# Antibody Fv design against a Bacteroidota tetratricopeptide repeat protein

Target, a tetratricopeptide repeat protein from Bacteroidota (possibly a single domain): MGTKIQEYMASFDLSRAFRQFQKAEKAFNNDQTDSAVNHLEKGLNLVAKSIDHISNAVDDAFENAAGKFEKGNEELQKSIDAFADGNDESAERHYEKALDLFDEALELVE

Starting Fv: VH: QVQLQESGPELVKPGASVKISCKASGYDFILSYISWVKQSNGKSLEWIGIIKPYIGRTNYNQKFKGKATLTVDQASSTAYMQLNSLTSEDSAVYYCVRRVLIKKRVLYWGQGTTLTVSS VL: DIVLTQSPSSIYASLGERVTLTCKASQDIKNKLNWFQQKPGKSPKTLIYRASNLDDGVPSRFSGGGSGQDYSLTISSLEFEDIGIYYCLQTYKQPLTFGGGTRLEIK

Computed backbone of the complex, before any changes:
């Protein structure tokens, strides 16, 4: 009962987060770095909200996934910081690692 | 509910290419796995590859690298598979298979696209 | 690649009979096993996900069990509409792999 509601809210927030990441990629490909960072920050916050819901789910698969989402957000913050420092290569590397961690987290809840 | 509608049957000549579509409905398309499966002789099943719209990544069965190319169009909630350099061995029924992440963990199958490669 | 071995390859059973199909994986697949049915001339329909979870709308006479490397699908009372081929599919590791199928027929 409570688990289903938490899963629904996590799914909603994660869908929004990934849409923000796609907008960030588009903005970056158009040389709009400020817009890209703004979308990354929105995505990071949406992942953080989803972690709260995932951590409250009773399903063991979701509990294991929460740690992976959190590590993904740590890498995403490093990406944001690297963009602010003008280090695009490092920023892209941390972004890709964040996506890897998010993907691993989603596979755990399969 | 979740529905997958594949494009219609194809009759093509060897050496041609074909692009099969799979339109998905129900739940957000972005949080999905979309796989493609080849069924030969009405029984033998092989996984071709997977595309994950949420991260825009593909993974292919090594057997199908160079043969198949998977793409998605988020705006139309449609997955595509292009098959190149067709031979008679590519004649089969091709299914798209979707898993909606988190909310629904069940695999949903398209109706299948029959491909006949004939001279 | 993870190999799924289904047995038996064919079952001939009477209406109302209890039928059990097995699927053995070459390694632990952490219950990421799906069962689906393909009726003649039709597309596949998923019955079971994560080894034991019945999809909505699937008759309650179907059940899944097992863990680790050993999985089963049971039909508690065979009906005429159950004729078809049953496949297992693992989604634990890529490449995703299928069992060879079990053909179910009525005597």
């Amino acid at each position: 009962m409570g688990t289903k509601i938490q899963e629904y809210m996590a799914s909603f927030d994660l869908s929004r987060a990934f849409r923000q990441f796609q907008k960030a990629e588009k903005a970056f490909n158009n040389d709009q770095t400020d817009s890209a960072v703004n979308h990354l920050e929105k995505g990071l916050n949406l992942v953080a909200k989803s972690i709260d819901h995932i951590s409250n789910a009773v399903d063991d698969a979701f509990e294991n996934a929460a740690g992976k989402f959190e590590k993904g957000n740590e890498e995403l913050q490093k990406s944001i910081d690297a963009f602010a420092d003008g280090n695009d290569e490092s920023a892209e590397r941390h972004y890709e690692k964040a996506l890897d961690l998010f993907d691993e987290a989603l596979e755990l809840v399969e | 509910q979740v529905q997958l509608q594949e494009s219609g049957p194809e009759l093509v000549k060897p050496g041609a290419s074909v692009k099969i579509s799979c339109k998905a409905s129900g739940y957000d398309f972005i949080l999905s796995y979309i796989s493609w499966v080849k069924q030969s002789n009405g029984k033998s099943l092989e996984w071709i590859g997977i595309i994950k719209p949420y991260i825009g990544r593909t993974n292919y069965n090594q057997k199908f690298k160079g043969k198949a190319t998977l793409t998605v169009d988020q705006a139309s909630s449609t997955a595509y598979m292009q098959l190149n350099s067709l031979t008679s061995e590519d004649s089969a029924v091709y299914y798209c298979v979707r898993r909606v992440l988190i909310k629904k963990r069940v695999l949903y199958w398209g109706q299948g696209t029959t491909l006949t490669v004939s001279s | 690649d993870i190999v799924l071995t289904q047995s038996p390859s064919s079952i001939y059973a009477s209406l109302g009979e209890r039928v059990t199909l097995t699927c053995k994986a070459s390694q632990d697949i952490k219950n990421k096993l799906n069962w689906f049915q393909q009726k003649p001339g039709k597309s596949p329909k998923t019955l079971i996900y994560r080894a034991s979870n019945l999809d909505d709308g699937v008759p309650s006479r179907f059940s899944g069990g097992g863990s680790g490397q050993d999985y089963s699908l049971t039909i508690s009372s065979l009906e005429f509409e159950d004729i078809g081929i049953y496949y297992c599919l693992q989604t634990y590791k890529q490449p995703l792999t299928f069992g060879g199928g079990t053909r179910l027929e009525i005597k």

H: and L: mark the antibody's heavy and light chains, each numbered sequentially, and unprefixed residues belong to the target. All structures and binding effects here were computed, not measured.

The site was mostly helical, with nonpolar L14, F18, L99 and L106 bordered by polar residues, including the acids E96, D103, E107 and E110. The heavy chain made most of the starting contacts. Each round was built on, and compared with, the best design so far, called the incumbent.

## CDR-H1, CDR-H3 and the light-chain edge

Round 1 combined H:I30L and L:R50L, which were predicted to weaken binding greatly. H:I30 had lain against S15, F18, R19 and Q22, and L:R50 against E110. The variant could not be placed reliably, so altered side-chain branching and lost positive charge were only possible explanations.

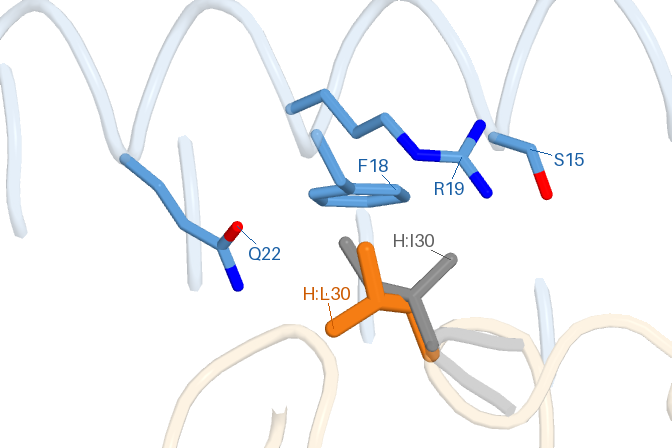
H:I30L near S15, F18, R19 and Q22, with the old side chain gray, the new one orange and target residues blue. Only one of the repeated predictions is pictured each time, with dashes for its possible hydrogen bonds; some don't hold up in repeat predictions, and the text doesn't count them.

Round 2 introduced H:I34M, H:R99K and H:I102F, a set computed to be favorable. H:I102 had touched E7, S11, F62 and L106. Phenylalanine gave up F62 but reached L14 and V109, suggesting that a broad ring suited this nonpolar patch. H:K99 kept the arginine's salt bridge to E110, and position H:34 had no consistent target contact before or after. All three changes entered the incumbent, their separate effects unknown.

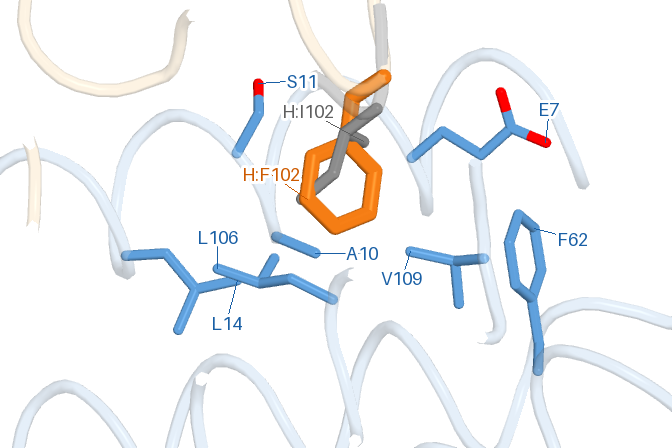
H:I102F among E7, S11, L14, F62, L106 and V109.

In round 3, H:D28R and L:R50Y were predicted to destabilize the complex severely. H:D28 had formed a salt bridge with R19, and L:R50 had hydrogen-bonded to the backbone at V109 and E110. An arginine facing R19 might be repelled, but no dependable model emerged to show it.

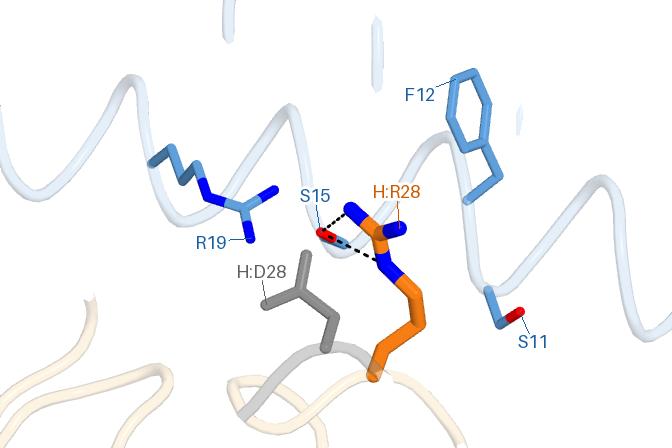
H:D28R beside S11, S15 and R19.

## CDR-H2 and CDR-H3 along the helices

H:P53I and H:L101Y, in round 4, were predicted to be beneficial. H:I53 retained the proline's backbone hydrogen bond to Q22. H:Y101 rested on L106, as leucine had, and added a hydrogen bond to E107. A ring tipped with a hydroxyl plausibly fitted this boundary between nonpolar and acidic surface, although H:I53 may have contributed too. Both were carried forward.

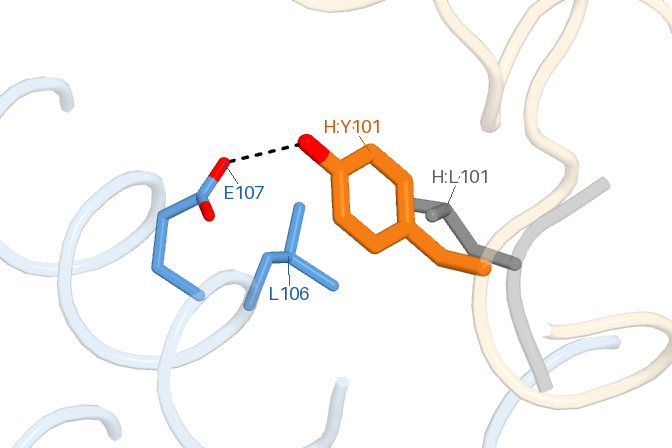
H:L101Y with L106 and E107.

Round 5 paired H:I55E with H:F102G and was computed to be highly unfavorable. H:I55 had packed against L99 and D103, while H:F102 had covered the patch around L14, L106 and V109. The variant's placement was uncertain, but glutamate would bring like charge toward D103, and glycine would leave no side chain to cover the patch.

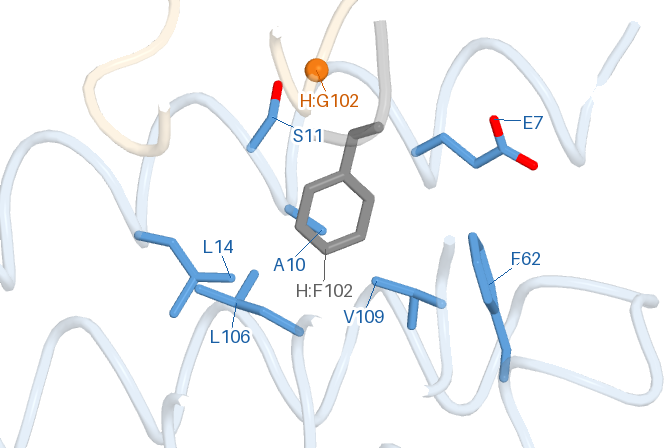
H:F102G, laid onto the earlier design's pose, near S11, L14, F62, L106 and V109.

For round 6, H:D28T and H:Y54R were predicted to weaken binding sharply. H:D28 had engaged S15 and R19. H:Y54 had lain across F18, D103 and L106, hydrogen-bonding to D103. No trustworthy arrangement was found, and losing either the charge pair or the aromatic packing could have been responsible.

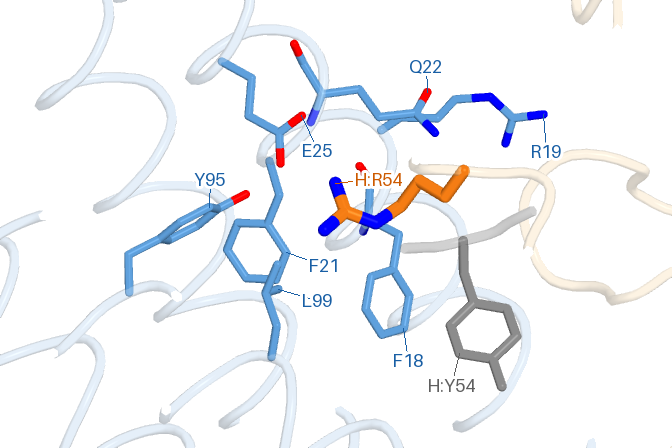
H:Y54R, laid onto the earlier design's pose, near F18, Q22, Y95 and L99.

Round 7 brought H:G56L and L:Q94L, predicted to stabilize the complex substantially. H:G56 had made no lasting contact, whereas leucine packed against Q22. Position L:94 had no regular target contact with either residue. Salt bridges appeared from H:R57 to E25 and from L:K32 to E107, while H:K52 lost its bridge to E107. The added packing and rearranged charges may explain the gain, though neither change was tested alone. This became the incumbent.

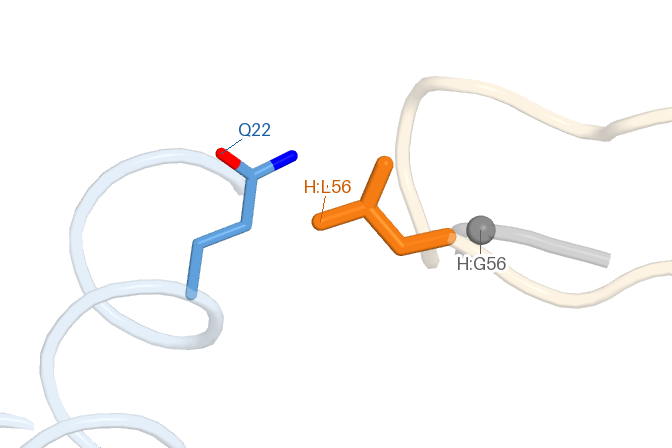
H:G56L next to Q22.

## The surface around L14, F18 and L106

Round 8 combined H:Y54R with H:Y101W and was predicted to be strongly deleterious. Both tyrosines had touched L106 while hydrogen-bonding to an acid, H:Y54 to D103 and H:Y101 to E107. Again no reliable complex was modelled. H:Y54R had now appeared with two different partners, which cast suspicion on it without isolating it.

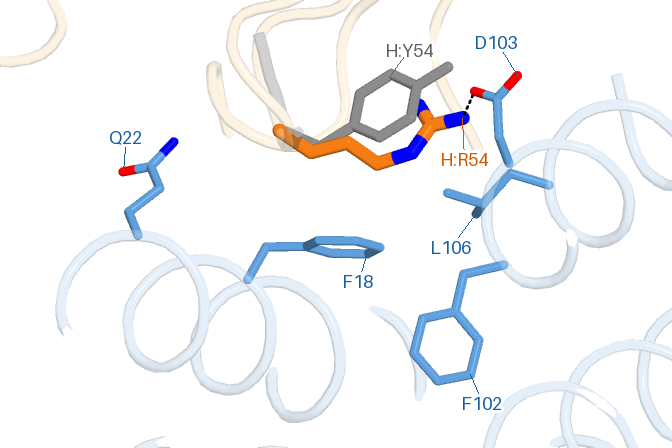
H:Y54R among F18, Q22, F102, D103 and L106.

In round 9, H:Y101S and H:F102M were computed to be very unfavorable. Serine only grazed L106 and lost the tyrosine's hold on E107. Methionine kept the ring's contacts with A10, S11, L14, L106 and V109 and added F62. That made the shortened H:101 the likelier cause, although similar contacts need not mean equally good packing.

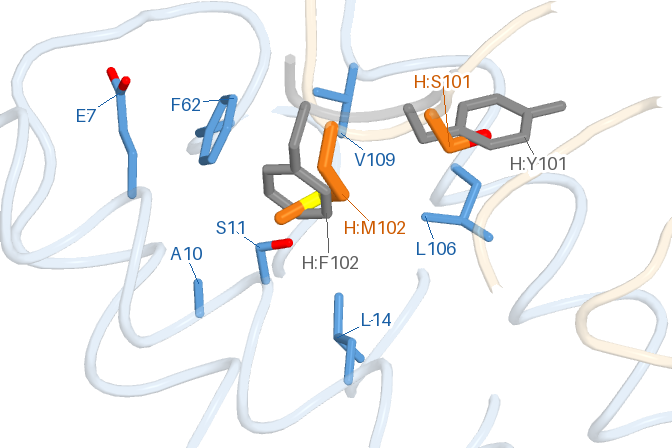
H:F102M and H:Y101S near A10, S11, L14, F62, L106 and V109.

A large predicted weakening of binding followed H:Y54S and H:Y101R in round 10. H:S54 still touched F18 but lost D103 and L106. H:R101 kept the packing on L106 and E107, formed a salt bridge with E107 and hydrogen-bonded to the L106 backbone. Those polar contacts apparently could not compensate for removing both rings.

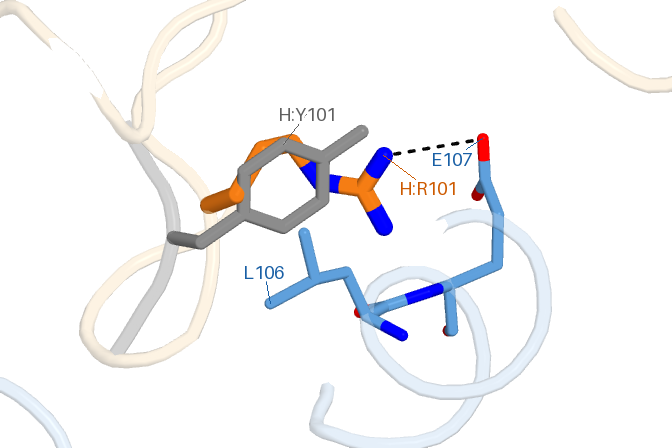
H:Y101R with L106 and E107.

Round 11 tried H:Y33F and H:F102D, which were predicted to destabilize the complex greatly. H:Y33 had only brushed E107, and phenylalanine there made no consistent contact. H:D102 gave up the ring's packing and barely reached S11, while H:I30 lost S15 and F18. A short, charged side chain probably suited the L14 patch poorly.

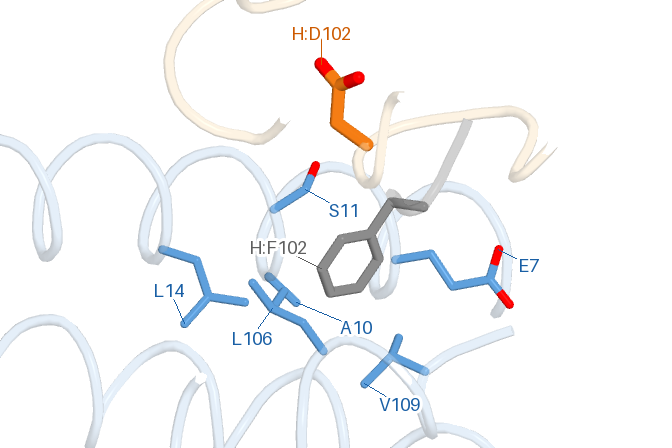
H:F102D near A10, S11, L14, L106 and V109.

## The acidic rim and Q22

Round 12 made H:I55R and H:Y101H, a pair predicted to be highly deleterious. H:I55 had packed on F18 and L99. Arginine kept L99 and formed salt bridges with E96, D100 and D103, but left F18. H:H101 retained L106 without E107. H:Y54 also lost L106, and H:L56 lost Q22. Exposed salt bridges must compete with water, so they may have been a poor trade for this packing.

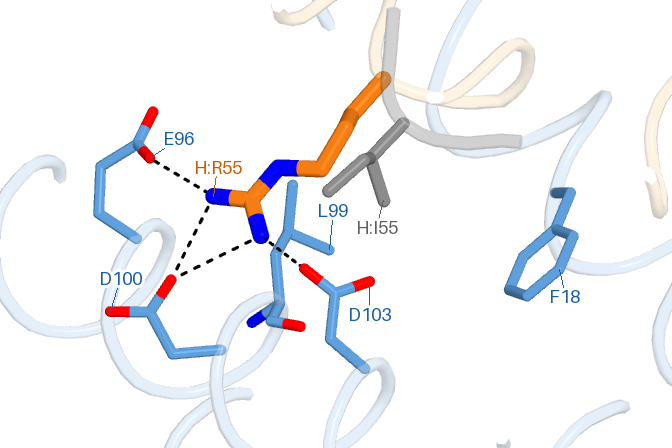
H:I55R among F18, E96, L99, D100 and D103.

With H:Y54F and H:I55D, round 13 was computed to be strongly unfavorable. Phenylalanine preserved the packing on F18, D103 and L106 but lacked the hydroxyl that had bonded to D103. H:D55 abandoned F18 and L99 and sat close to the like charge of D103. That acid thus lost a partner and gained a repulsive neighbor, and either could have mattered.

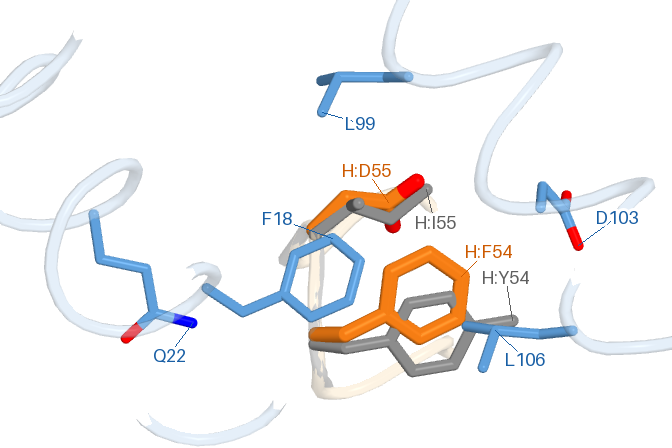
H:Y54F and H:I55D near F18, Q22, L99, D103 and L106.

In round 14, H:L56W and H:F102L were predicted to weaken binding considerably. Tryptophan kept Q22 and reached E25, but the bridge from H:R57 to E25 disappeared. H:L102 picked up F62 while losing L14 and L106, and H:Y101 no longer packed on E107. Bulk at the rim and thinner coverage of the nonpolar patch were both plausible costs.

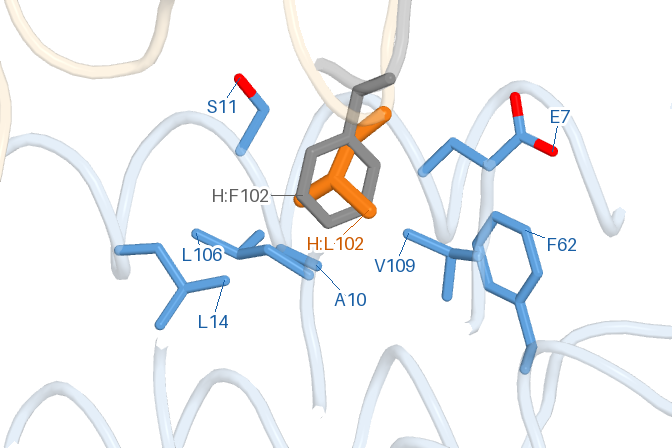
H:F102L among A10, S11, L14, F62, L106 and V109.

Round 15 joined H:L56Y to H:K99N, with a large predicted destabilization of the complex. H:Y56 packed on Q22 as leucine had. H:N99 hydrogen-bonded to E110, which the lysine had scarcely touched. However, H:R57 again lost E25, and H:Y101 lost E107 entirely. Both aromatic replacements of H:L56 therefore coincided with the same disturbances, hinting that a ring there shifted the fit.

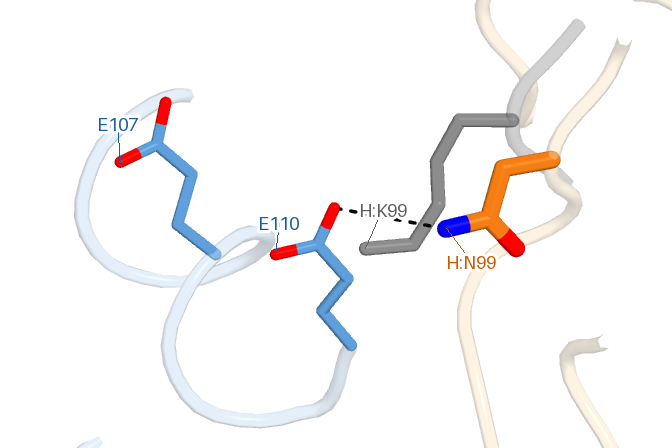
H:K99N beside E107 and E110.

## What the predictions favor at this site

The round 7 design was the best overall, predicted to bind far more strongly than the start, with a confidently modelled interface. It carried H:I34M, H:P53I, H:G56L, H:R99K, H:L101Y, H:I102F and L:Q94L.

Final Fv: VH: QVQLQESGPELVKPGASVKISCKASGYDFILSYMSWVKQSNGKSLEWIGIIKIYILRTNYNQKFKGKATLTVDQASSTAYMQLNSLTSEDSAVYYCVRKVYFKKRVLYWGQGTTLTVSS VL: DIVLTQSPSSIYASLGERVTLTCKASQDIKNKLNWFQQKPGKSPKTLIYRASNLDDGVPSRFSGGGSGQDYSLTISSLEFEDIGIYYCLQTYKLPLTFGGGTRLEIK

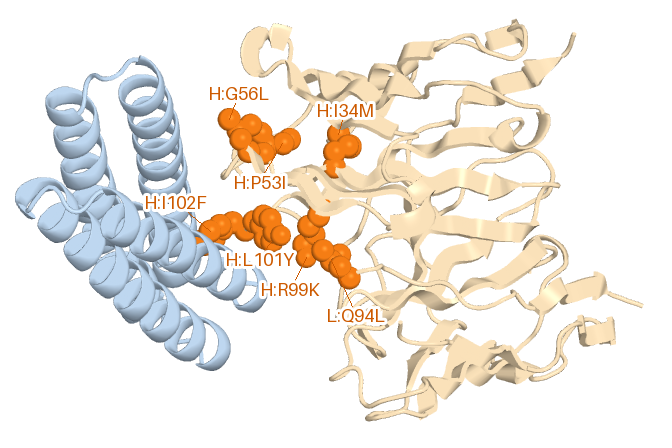
The final complex, with the target pale blue, the binder pale orange and side chains that differ from the start as orange spheres.

Because every round combined changes, the preferences at individual positions are inferences. The predictions favor nonpolar coverage of the helices: H:I30 and H:L31 on F18, isoleucine at H:55 on F18 and L99, and phenylalanine at H:102 across L14, L106 and V109. At H:54 and H:101 they favor tyrosines, which can pack on L106 while hydrogen-bonding to D103 and E107, respectively. Leucine at H:56 appears to suit Q22.

Around this core, the favored design keeps H:D28 near S15 and places positive side chains by the acids: H:K52 at D103, H:R57 at E25 and E96, L:K32 at E107, and H:R105 and L:R50 at E110.

The predictions argue against either charge at H:55, replacing the tyrosines at H:54 and H:101, smaller or acidic residues at H:102, and aromatic rings at H:56. Extra salt bridges did not rescue designs that gave up central packing.